User: How can a small helical binder cover a surface where oily side chains lie among charged ones, without stranding a charge? The target is a tetratricopeptide repeat protein from Paracrocinitomix mangrovi.

Target sequence: MISICESLVDKIENSKNPNLAVVSFADSLFTKRNYCLSYRIYSGCKQDAHVTSRINDIDKMVIHCDSDEEQYFAIIQTAEKYVKEGNHEKALLLFQRALAINPNDPYPKKRITDLGG

Starting binder: SAEAEFIEKLRDRMLVRYLEYFIAAKIMGKDIEENEKKLEKAKKALKEFEKLAKEGASIEEFLSLFLKFAKSN

Co-folded model of the target and the binder:
Amino acid sequence: MISICESLVDKIENSKNPNLAVVSFADSLFTKRNYCLSYRIYSGCKQDAHVTSRINDIDKMVIHCDSDEEQYFAIIQTAEKYVKEGNHEKALLLFQRALAINPNDPYPKKRITDLGG
Amino acid sequence: SAEAEFIEKLRDRMLVRYLEYFIAAKIMGKDIEENEKKLEKAKKALKEFEKLAKEGASIEEFLSLFLKFAKSN
């Protein structure tokens, strides 16, 4: 499911009802339990009974949505650079920092294991 | 795999930014000129992302694309 961007963009931009198309995408994220991203989309849409109900459902979950995405991904980029340079000590430190930012992301955890951490 | 899930997270975050610009410019009529500019940049970035996916690009290539996009938007 890595490369579906082109079909989604085409669907939305050719839609007779663009708001419904965007809400449908948010619904698909909600079904996959991607509540933080679906919440961002729902919050920007025209508000109606459905969108409001979804926002309220997510609010009741009391989940923490991390907004430090640039820092997180930049730390991982730098960690991967250290791996290429053979500096596994600095790479491990940075993957541990990335894991502290997003504890539920399996990627930095896997990379720590790969490097013997 | 953890790598595939990571790449999907990058894709989803770019898609959400595209959708936020689309909603603002095309649906809500907010800051139309600014958000249309960001929308076009996001569409170009998403097309490049899909090209990288088809080519089997490395994590570093996906990260470079995302971080360049995020800094410019």
């Amino acid at each position: 499911m890595i490369s579906i961007c082109e079909s989604l963009v085409d669907k939305i931009e050719n839609s007779k009802n663009p708001n419904l198309a965007v809400v449908s995408f948010a619904d698909s994220l909600f079904t996959k339990r991607n509540y933080c991203l679906s919440y961002r989309i729902y919050s920007g849409c025209k508000q109606d009974a459905h969108v409001t109900s979804r926002i309220n459902d997510i609010d009741k979950m009391v989940i923490h949505c991390d907004s430090d995405e640039e820092q997180y991904f930049a730390i991982i980029q730098t960690a991967e650079k250290y791996v290429k340079e053979g500096n596994h000590e600095k790479a491990l430190l940075l993957f541990q920092r990335a894991l502290a930012i997003n504890p539920n992301d399996p990627y930095p955890k896997k990379r720590i294991t790969d490097l013997g951490g | 795999s953890a790598e595939a899930e990571f790449i999907e997270k990058l894709r989803d975050r770019m898609l959400v930014r595209y959708l936020e610009y689309f909603i603002a410019a095309k649906i809500m009529g907010k800051d139309i000129e600014e958000n249309e500019k960001k929308l076009e940049k996001a569409k170009k970035a998403l097309k490049e992302f899909e090209k990288l996916a088809k080519e089997g690009a490395s994590i570093e290539e996906f990260l470079s694309l995302f971080l360049k996009f995020a800094k410019s938007n």

Model: It needs to match both shape and charge. This three-helix binder lays its first helix across the target, with the other two contributing at the sides. Every structure and effect here comes from prediction, with no binding measured.

User: The starting design is our baseline. Where does a trial of E50Y, L63Y and F66W stand against it?

Model: Far behind, in the prediction. Tyr50 loses Glu50's contact with target Ser3, Tyr63 loses Leu63's contact with target Phe73, and Trp66 still touches that ring. Three larger side chains may be too much bulk, but none can be blamed alone.

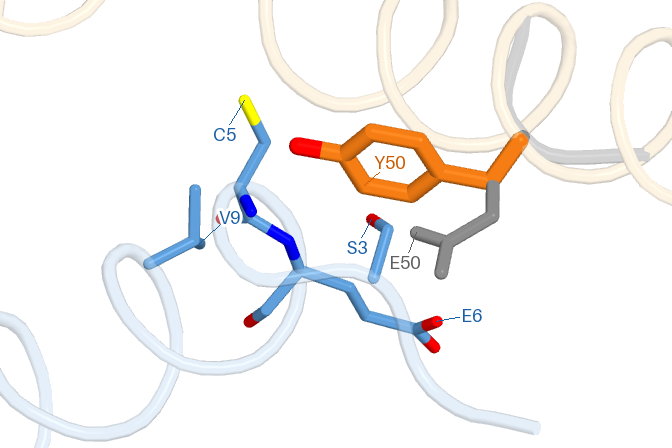
E50Y near target Ser3, Cys5 and Glu6, with the old binder overlaid on the new pose, the old side chain gray, the new orange and the target blue. Each close-up shows one of several predicted models, with close polar atoms joined by dashes; the text follows the consensus of the predictions, so the two can differ.

User: True or false: R11E, Y18R and F66M weaken binding.

Model: True, predicted binding is much weaker. Arg11 hydrogen-bonded to the backbone of target Met1, Tyr18 to target Glu13, and Phe66 lay against target Phe73. The variant cannot be placed reliably, so its contacts are unknown.

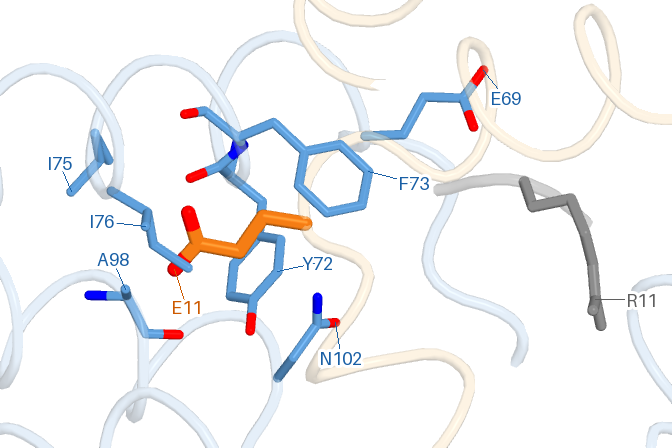
R11E, with the variant overlaid on the earlier pose, and target Glu69, Phe73 and Ile76.

User: Would D12A with L19Q disrupt binding?

Model: No, modelled binding looks undisturbed, and the baseline stays. Position 12 only grazes the target either way. Gln19 touches target Ile12 and Phe25 as leucine did, suggesting that this oily patch tolerates some polarity.

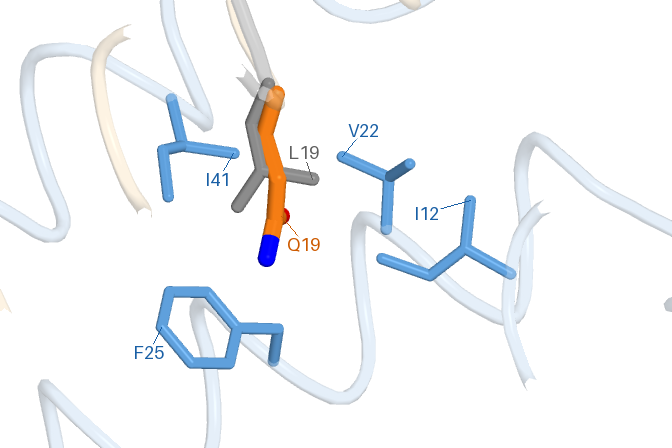
L19Q near target Ile12 and Phe25.

User: Would A2V with E60I bind less well?

Model: No, it is expected to bind better, and becomes the baseline. Val2 adds target Tyr107 to its contacts with Pro106 and Lys110. Ile60 removes a negative charge beside target Glu80 and reaches Lys81. Either added packing or reduced repulsion could help.

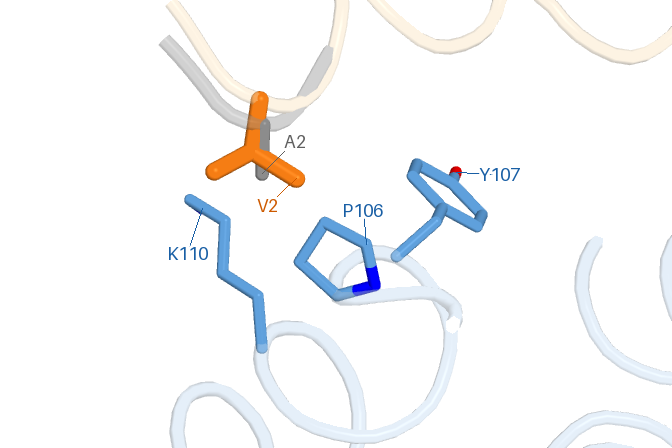
A2V near target Pro106, Tyr107 and Lys110.

User: Judge L10R with V16Y: does binding drop?

Model: Yes, it drops sharply in the model. Arg10 gains a salt bridge to target Asp105, but puts a charge by Phe73, where leucine sat. Val16 touched target Leu37, Arg40 and Ile41; tyrosine keeps only Leu37, perhaps because its rigid ring fits poorly.

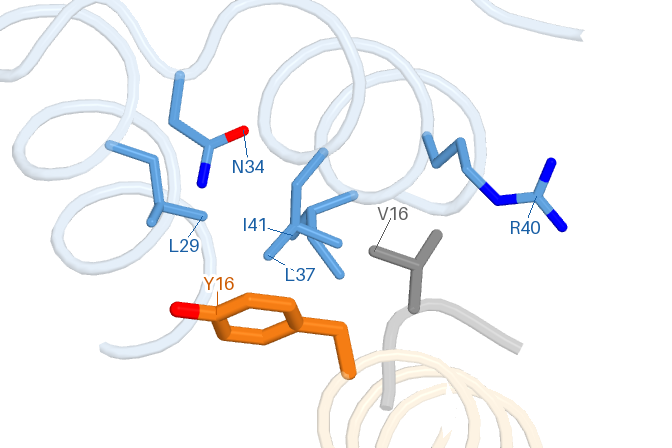
V16Y near target Leu37, Arg40 and Ile41.

User: Where do M28N, I60F and L67I leave the binder?

Model: Behind the baseline, as computed. Asn28 gives up methionine's contact with target Lys46, Phe60 trades target Glu80 for Gln77, and Ile67 loses target Glu70. The lost packing may add up.

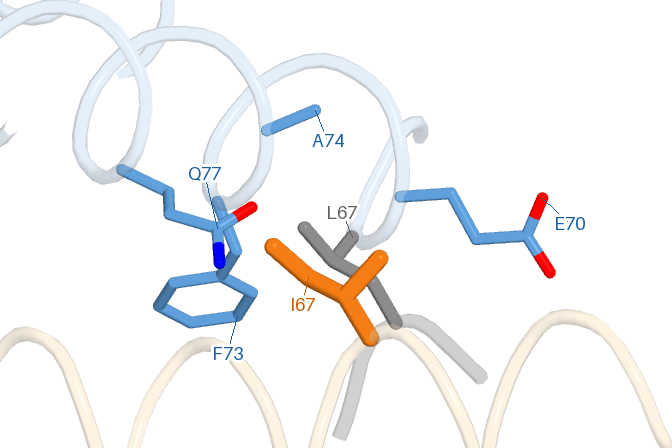
L67I near target Glu70, Phe73, Ala74 and Gln77.

User: True or false: L19F, I27L and S64A make a weaker binder.

Model: False; predicted binding barely shifts, so the baseline stands. Phe19 adds target Leu8 and Val22, Leu27 keeps target Pro18 and Asn19, and Ala64 loses serine's hydrogen bond to target Gln77. Gains and losses may cancel, or simply matter little.

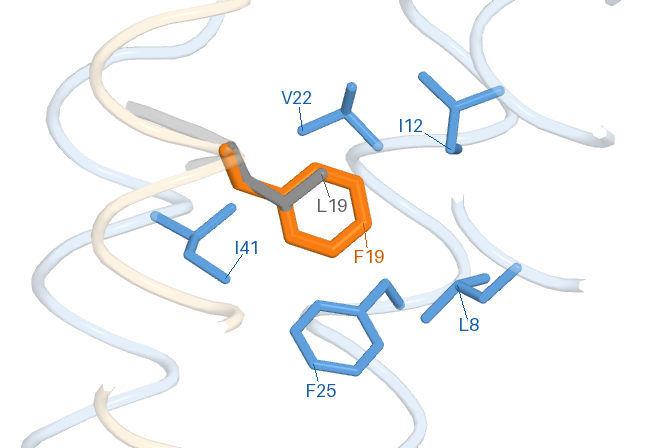
L19F among target Leu8, Ile12, Val22, Phe25 and Ile41.

User: Would K9S, L19A and S64D disrupt binding?

Model: No, they enhance modelled binding, and all three enter the baseline. Ser9 loses lysine's salt bridge to target Asp105, Ala19 keeps target Phe25 and Ile41 but not Ile12, and Asp64 only brushes target Gln77. These losses do not explain the gain, though binder Asp12 now pairs with target Lys32.

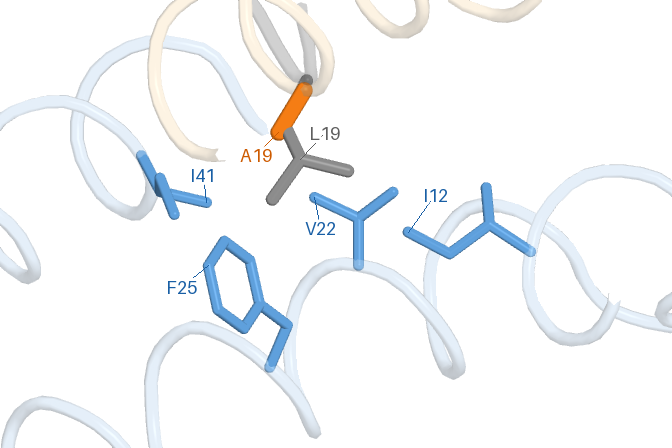
L19A near target Ile12, Phe25 and Ile41.

User: Would R11F with R13Q bind less well?

Model: Yes, far less well, by prediction. Phe11 still touches target Cys5, but Gln13 loses arginine's salt bridge to target Glu69 and its packing on Phe73. Binder Arg17 also lets go of Glu69, so that acid may be left short of partners.

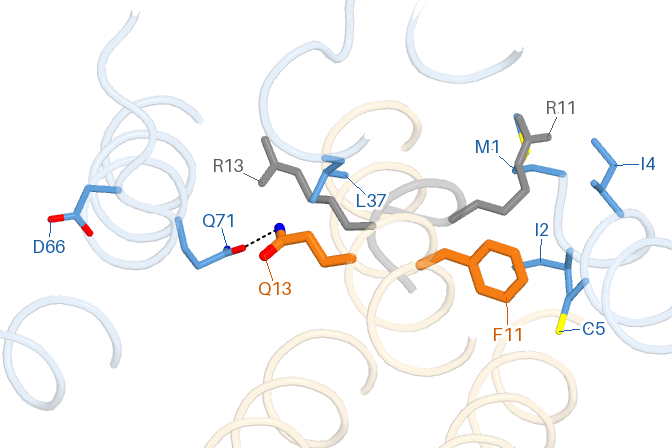
R13Q and R11F near target Cys5, Leu37 and Gln71.

User: Judge F6I, R17Y and K43Y: is there a drop?

Model: Yes, a large predicted one. Ile6 keeps target Tyr107 but loses Phe73 and Ile76. Tyr17 swaps a salt bridge to target Glu69 for a hydrogen bond, and Tyr43 loses lysine's bridge to target Glu13. Both packing and charge pairing appear to suffer.

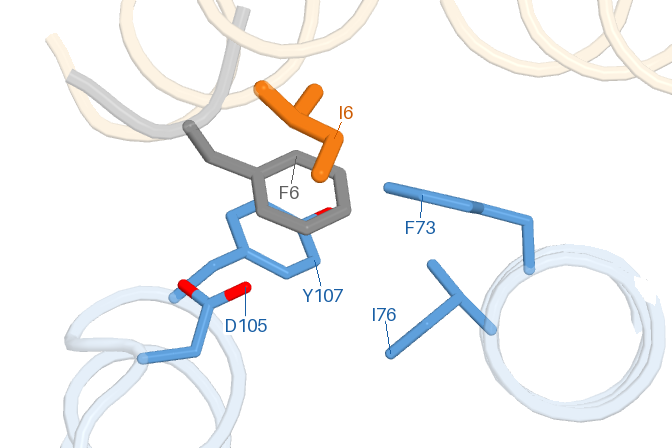
F6I near target Phe73, Ile76 and Tyr107.

User: Where does the variant with R11V, R13K and L67F stand?

Model: Behind the baseline, the model says. Val11 keeps target Cys5. Lys13 retains arginine's packing but not its bridge to target Glu69, so positive charge alone may not suffice. Phe67 loses target Glu70, while neighbouring binder Phe66 slips off target Phe73.

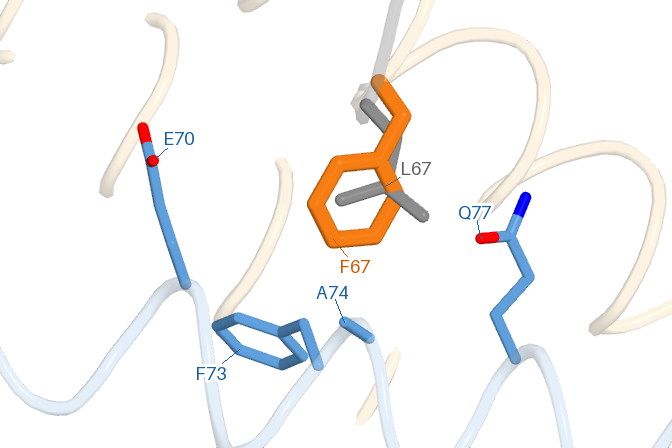
L67F near target Glu70, Phe73, Ala74 and Gln77.

User: True or false: R11N, Y18L and K43E weaken binding.

Model: True, it is expected to weaken. Asn11 hardly reaches target Cys5. Leu18 loses target Ile12 and tyrosine's hydrogen bond to Glu13, while Glu43 replaces a salt bridge to that same acid with a like charge, probably an unfavorable exchange.

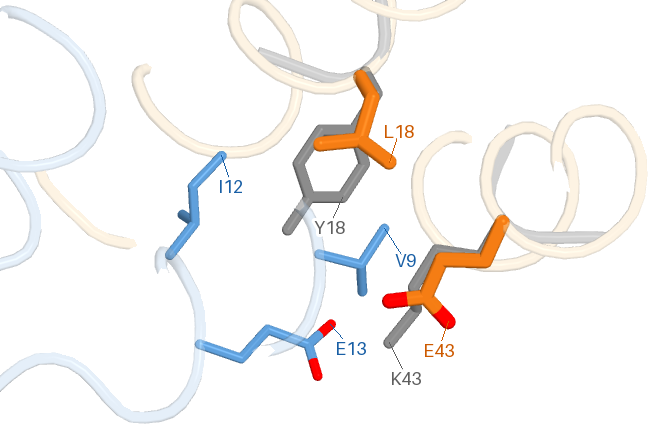
Y18L and K43E near target Val9, Ile12 and Glu13.

User: Would V16R with I23Y disrupt binding?

Model: No, computed binding is about unchanged, and neither is kept. Arg16 loses target Phe25 and brings its charge near Arg40, yet its flexible chain still touches Leu37, Arg40 and Ile41. Tyr23 adds hydrogen bonds to target Asn19 and the Lys46 backbone, possibly compensating.

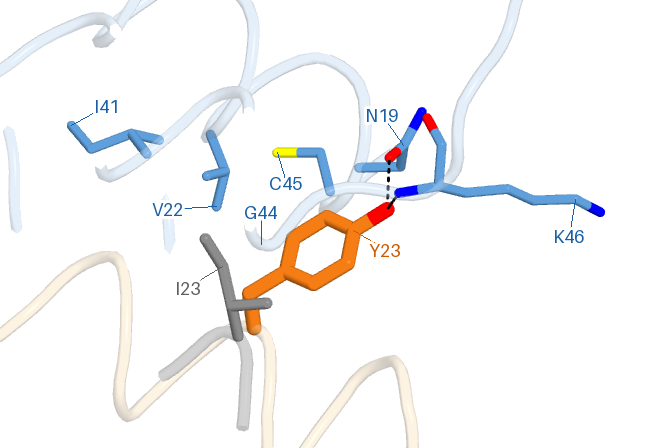
I23Y near target Asn19, Val22, Gly44, Cys45 and Lys46.

User: Would L10K with E50Y bind less well?

Model: Yes, much less well in the prediction. Lys10 loses leucine's hold on target Phe73. Tyr50 touches only target Ile2, giving up Ser3 and a hydrogen bond to the Cys5 backbone. Both replacements echo earlier large losses, though neither is tested alone.

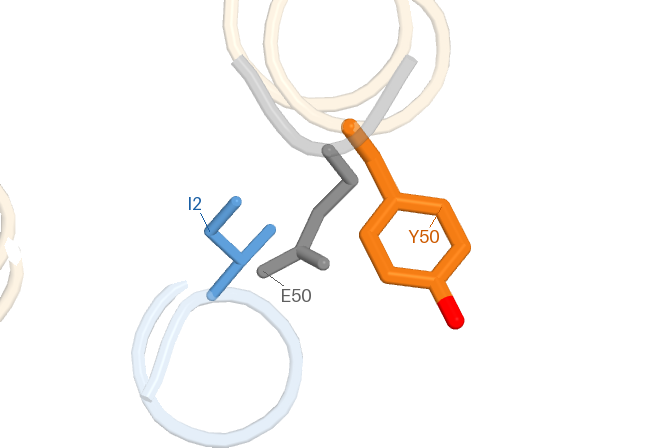
E50Y near target Ile2, with the old binder overlaid on the new pose.

User: Judge V16A, E50N and F66R: does binding fall?

Model: Yes, modelled binding falls. Asn50 hydrogen-bonds to target Ser3 and Glu6 instead of the Cys5 backbone, and Arg66 bridges to target Glu69 and Glu70. Ala16 loses target Phe25 and Arg40. The new polar contacts may not repay the lost packing.

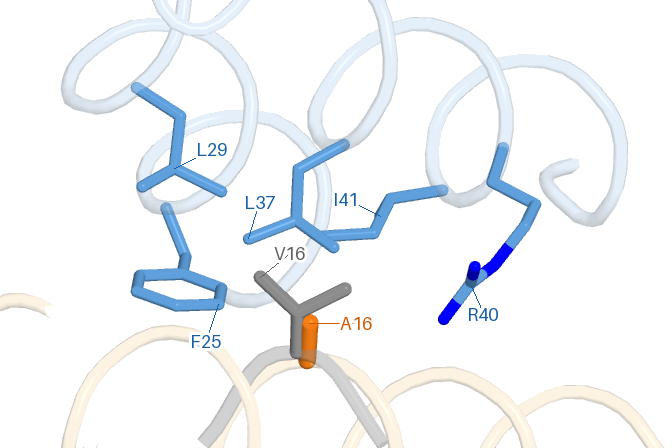
V16A near target Phe25, Leu37, Arg40 and Ile41.

User: Where do F6M, L39I and E50D put the binder?

Model: Ahead, by prediction, making this the baseline. Met6 keeps target Phe73 and Tyr107 while losing Ile76, and Ile39 just skims target Glu13. Asp50 hydrogen-bonds to the backbone of target Ile4, Cys5 and Glu6, where glutamate reached only Cys5. The shorter acid plausibly caps the exposed NH groups at the start of that helix, although the gain belongs to the trio.

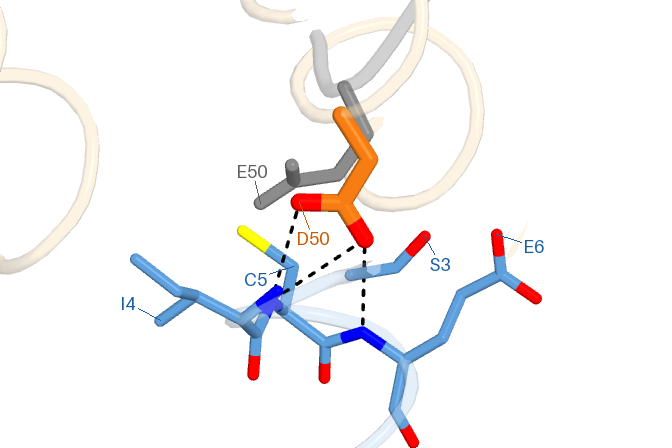
E50D near target Ser3, Ile4, Cys5 and Glu6.

User: True or false: F66M, L67K and K71E make binding weaker.

Model: True, predicted binding weakens. Met66 loses target Glu69 and Phe73, and Lys67 merely grazes Gln77, where leucine also covered Glu70, Phe73 and Ala74. Position 71 had little contact to lose. Uncovering Phe73 is a likely cost.

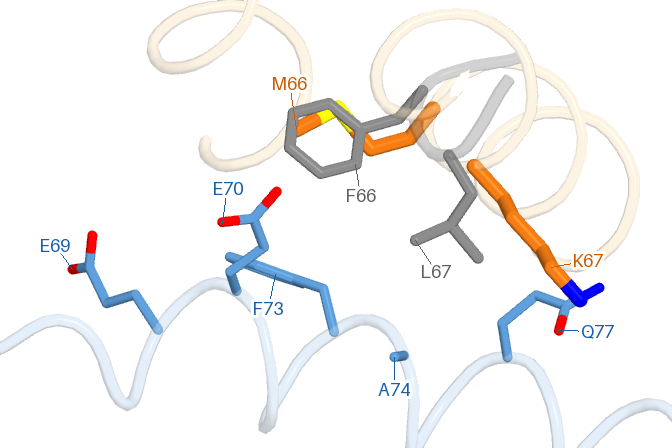
L67K and F66M near target Glu69, Glu70, Phe73, Ala74 and Gln77.

User: Which design comes out best overall?

Model: The one carrying A2V, F6M, K9S, L19A, L39I, E50D, E60I and S64D. It is predicted to bind far better than the start, with a confidently modelled interface.

Final binder: SVEAEMIESLRDRMLVRYAEYFIAAKIMGKDIEENEKKIEKAKKALKEFDKLAKEGASIIEFLDLFLKFAKSN

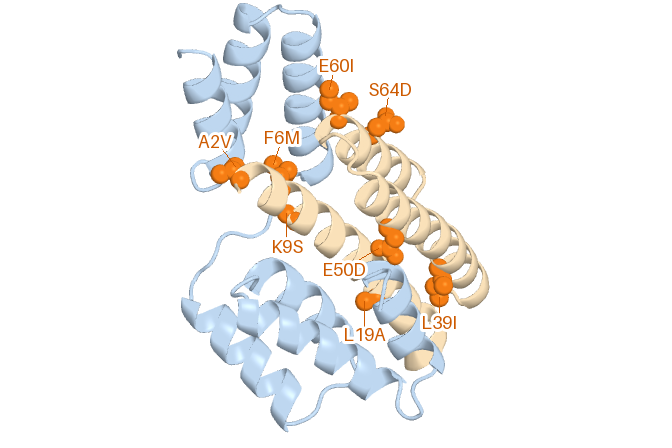
The final complex, with the target pale blue, the binder pale orange and side chains that differ from the start as orange spheres.

User: What does this target want from a binder?

Model: Replacements came in groups, so individual preferences are inferred. The predictions favor a hydrophobic cover over target Phe73, made by binder Met6, Leu10, Leu63, Phe66 and Leu67. Binder Val16 suits the patch around target Phe25, Leu37 and Ile41, while position 19 accepts varied side chains, even alanine.

Around that packing, they favor binder Arg13 and Arg17 facing target Glu69, Tyr18 and Lys43 facing target Glu13, and Asp50 at the start of the target's first helix. Hydrophobic Val2 and Ile60 suit the edges. Every variant replacing binder Arg11 fares worse, though its contacts do not say why.

They argue against positive charge at binder position 10, tyrosine at 16 or 50, an acid at 43, and replacing Phe66 or Leu67.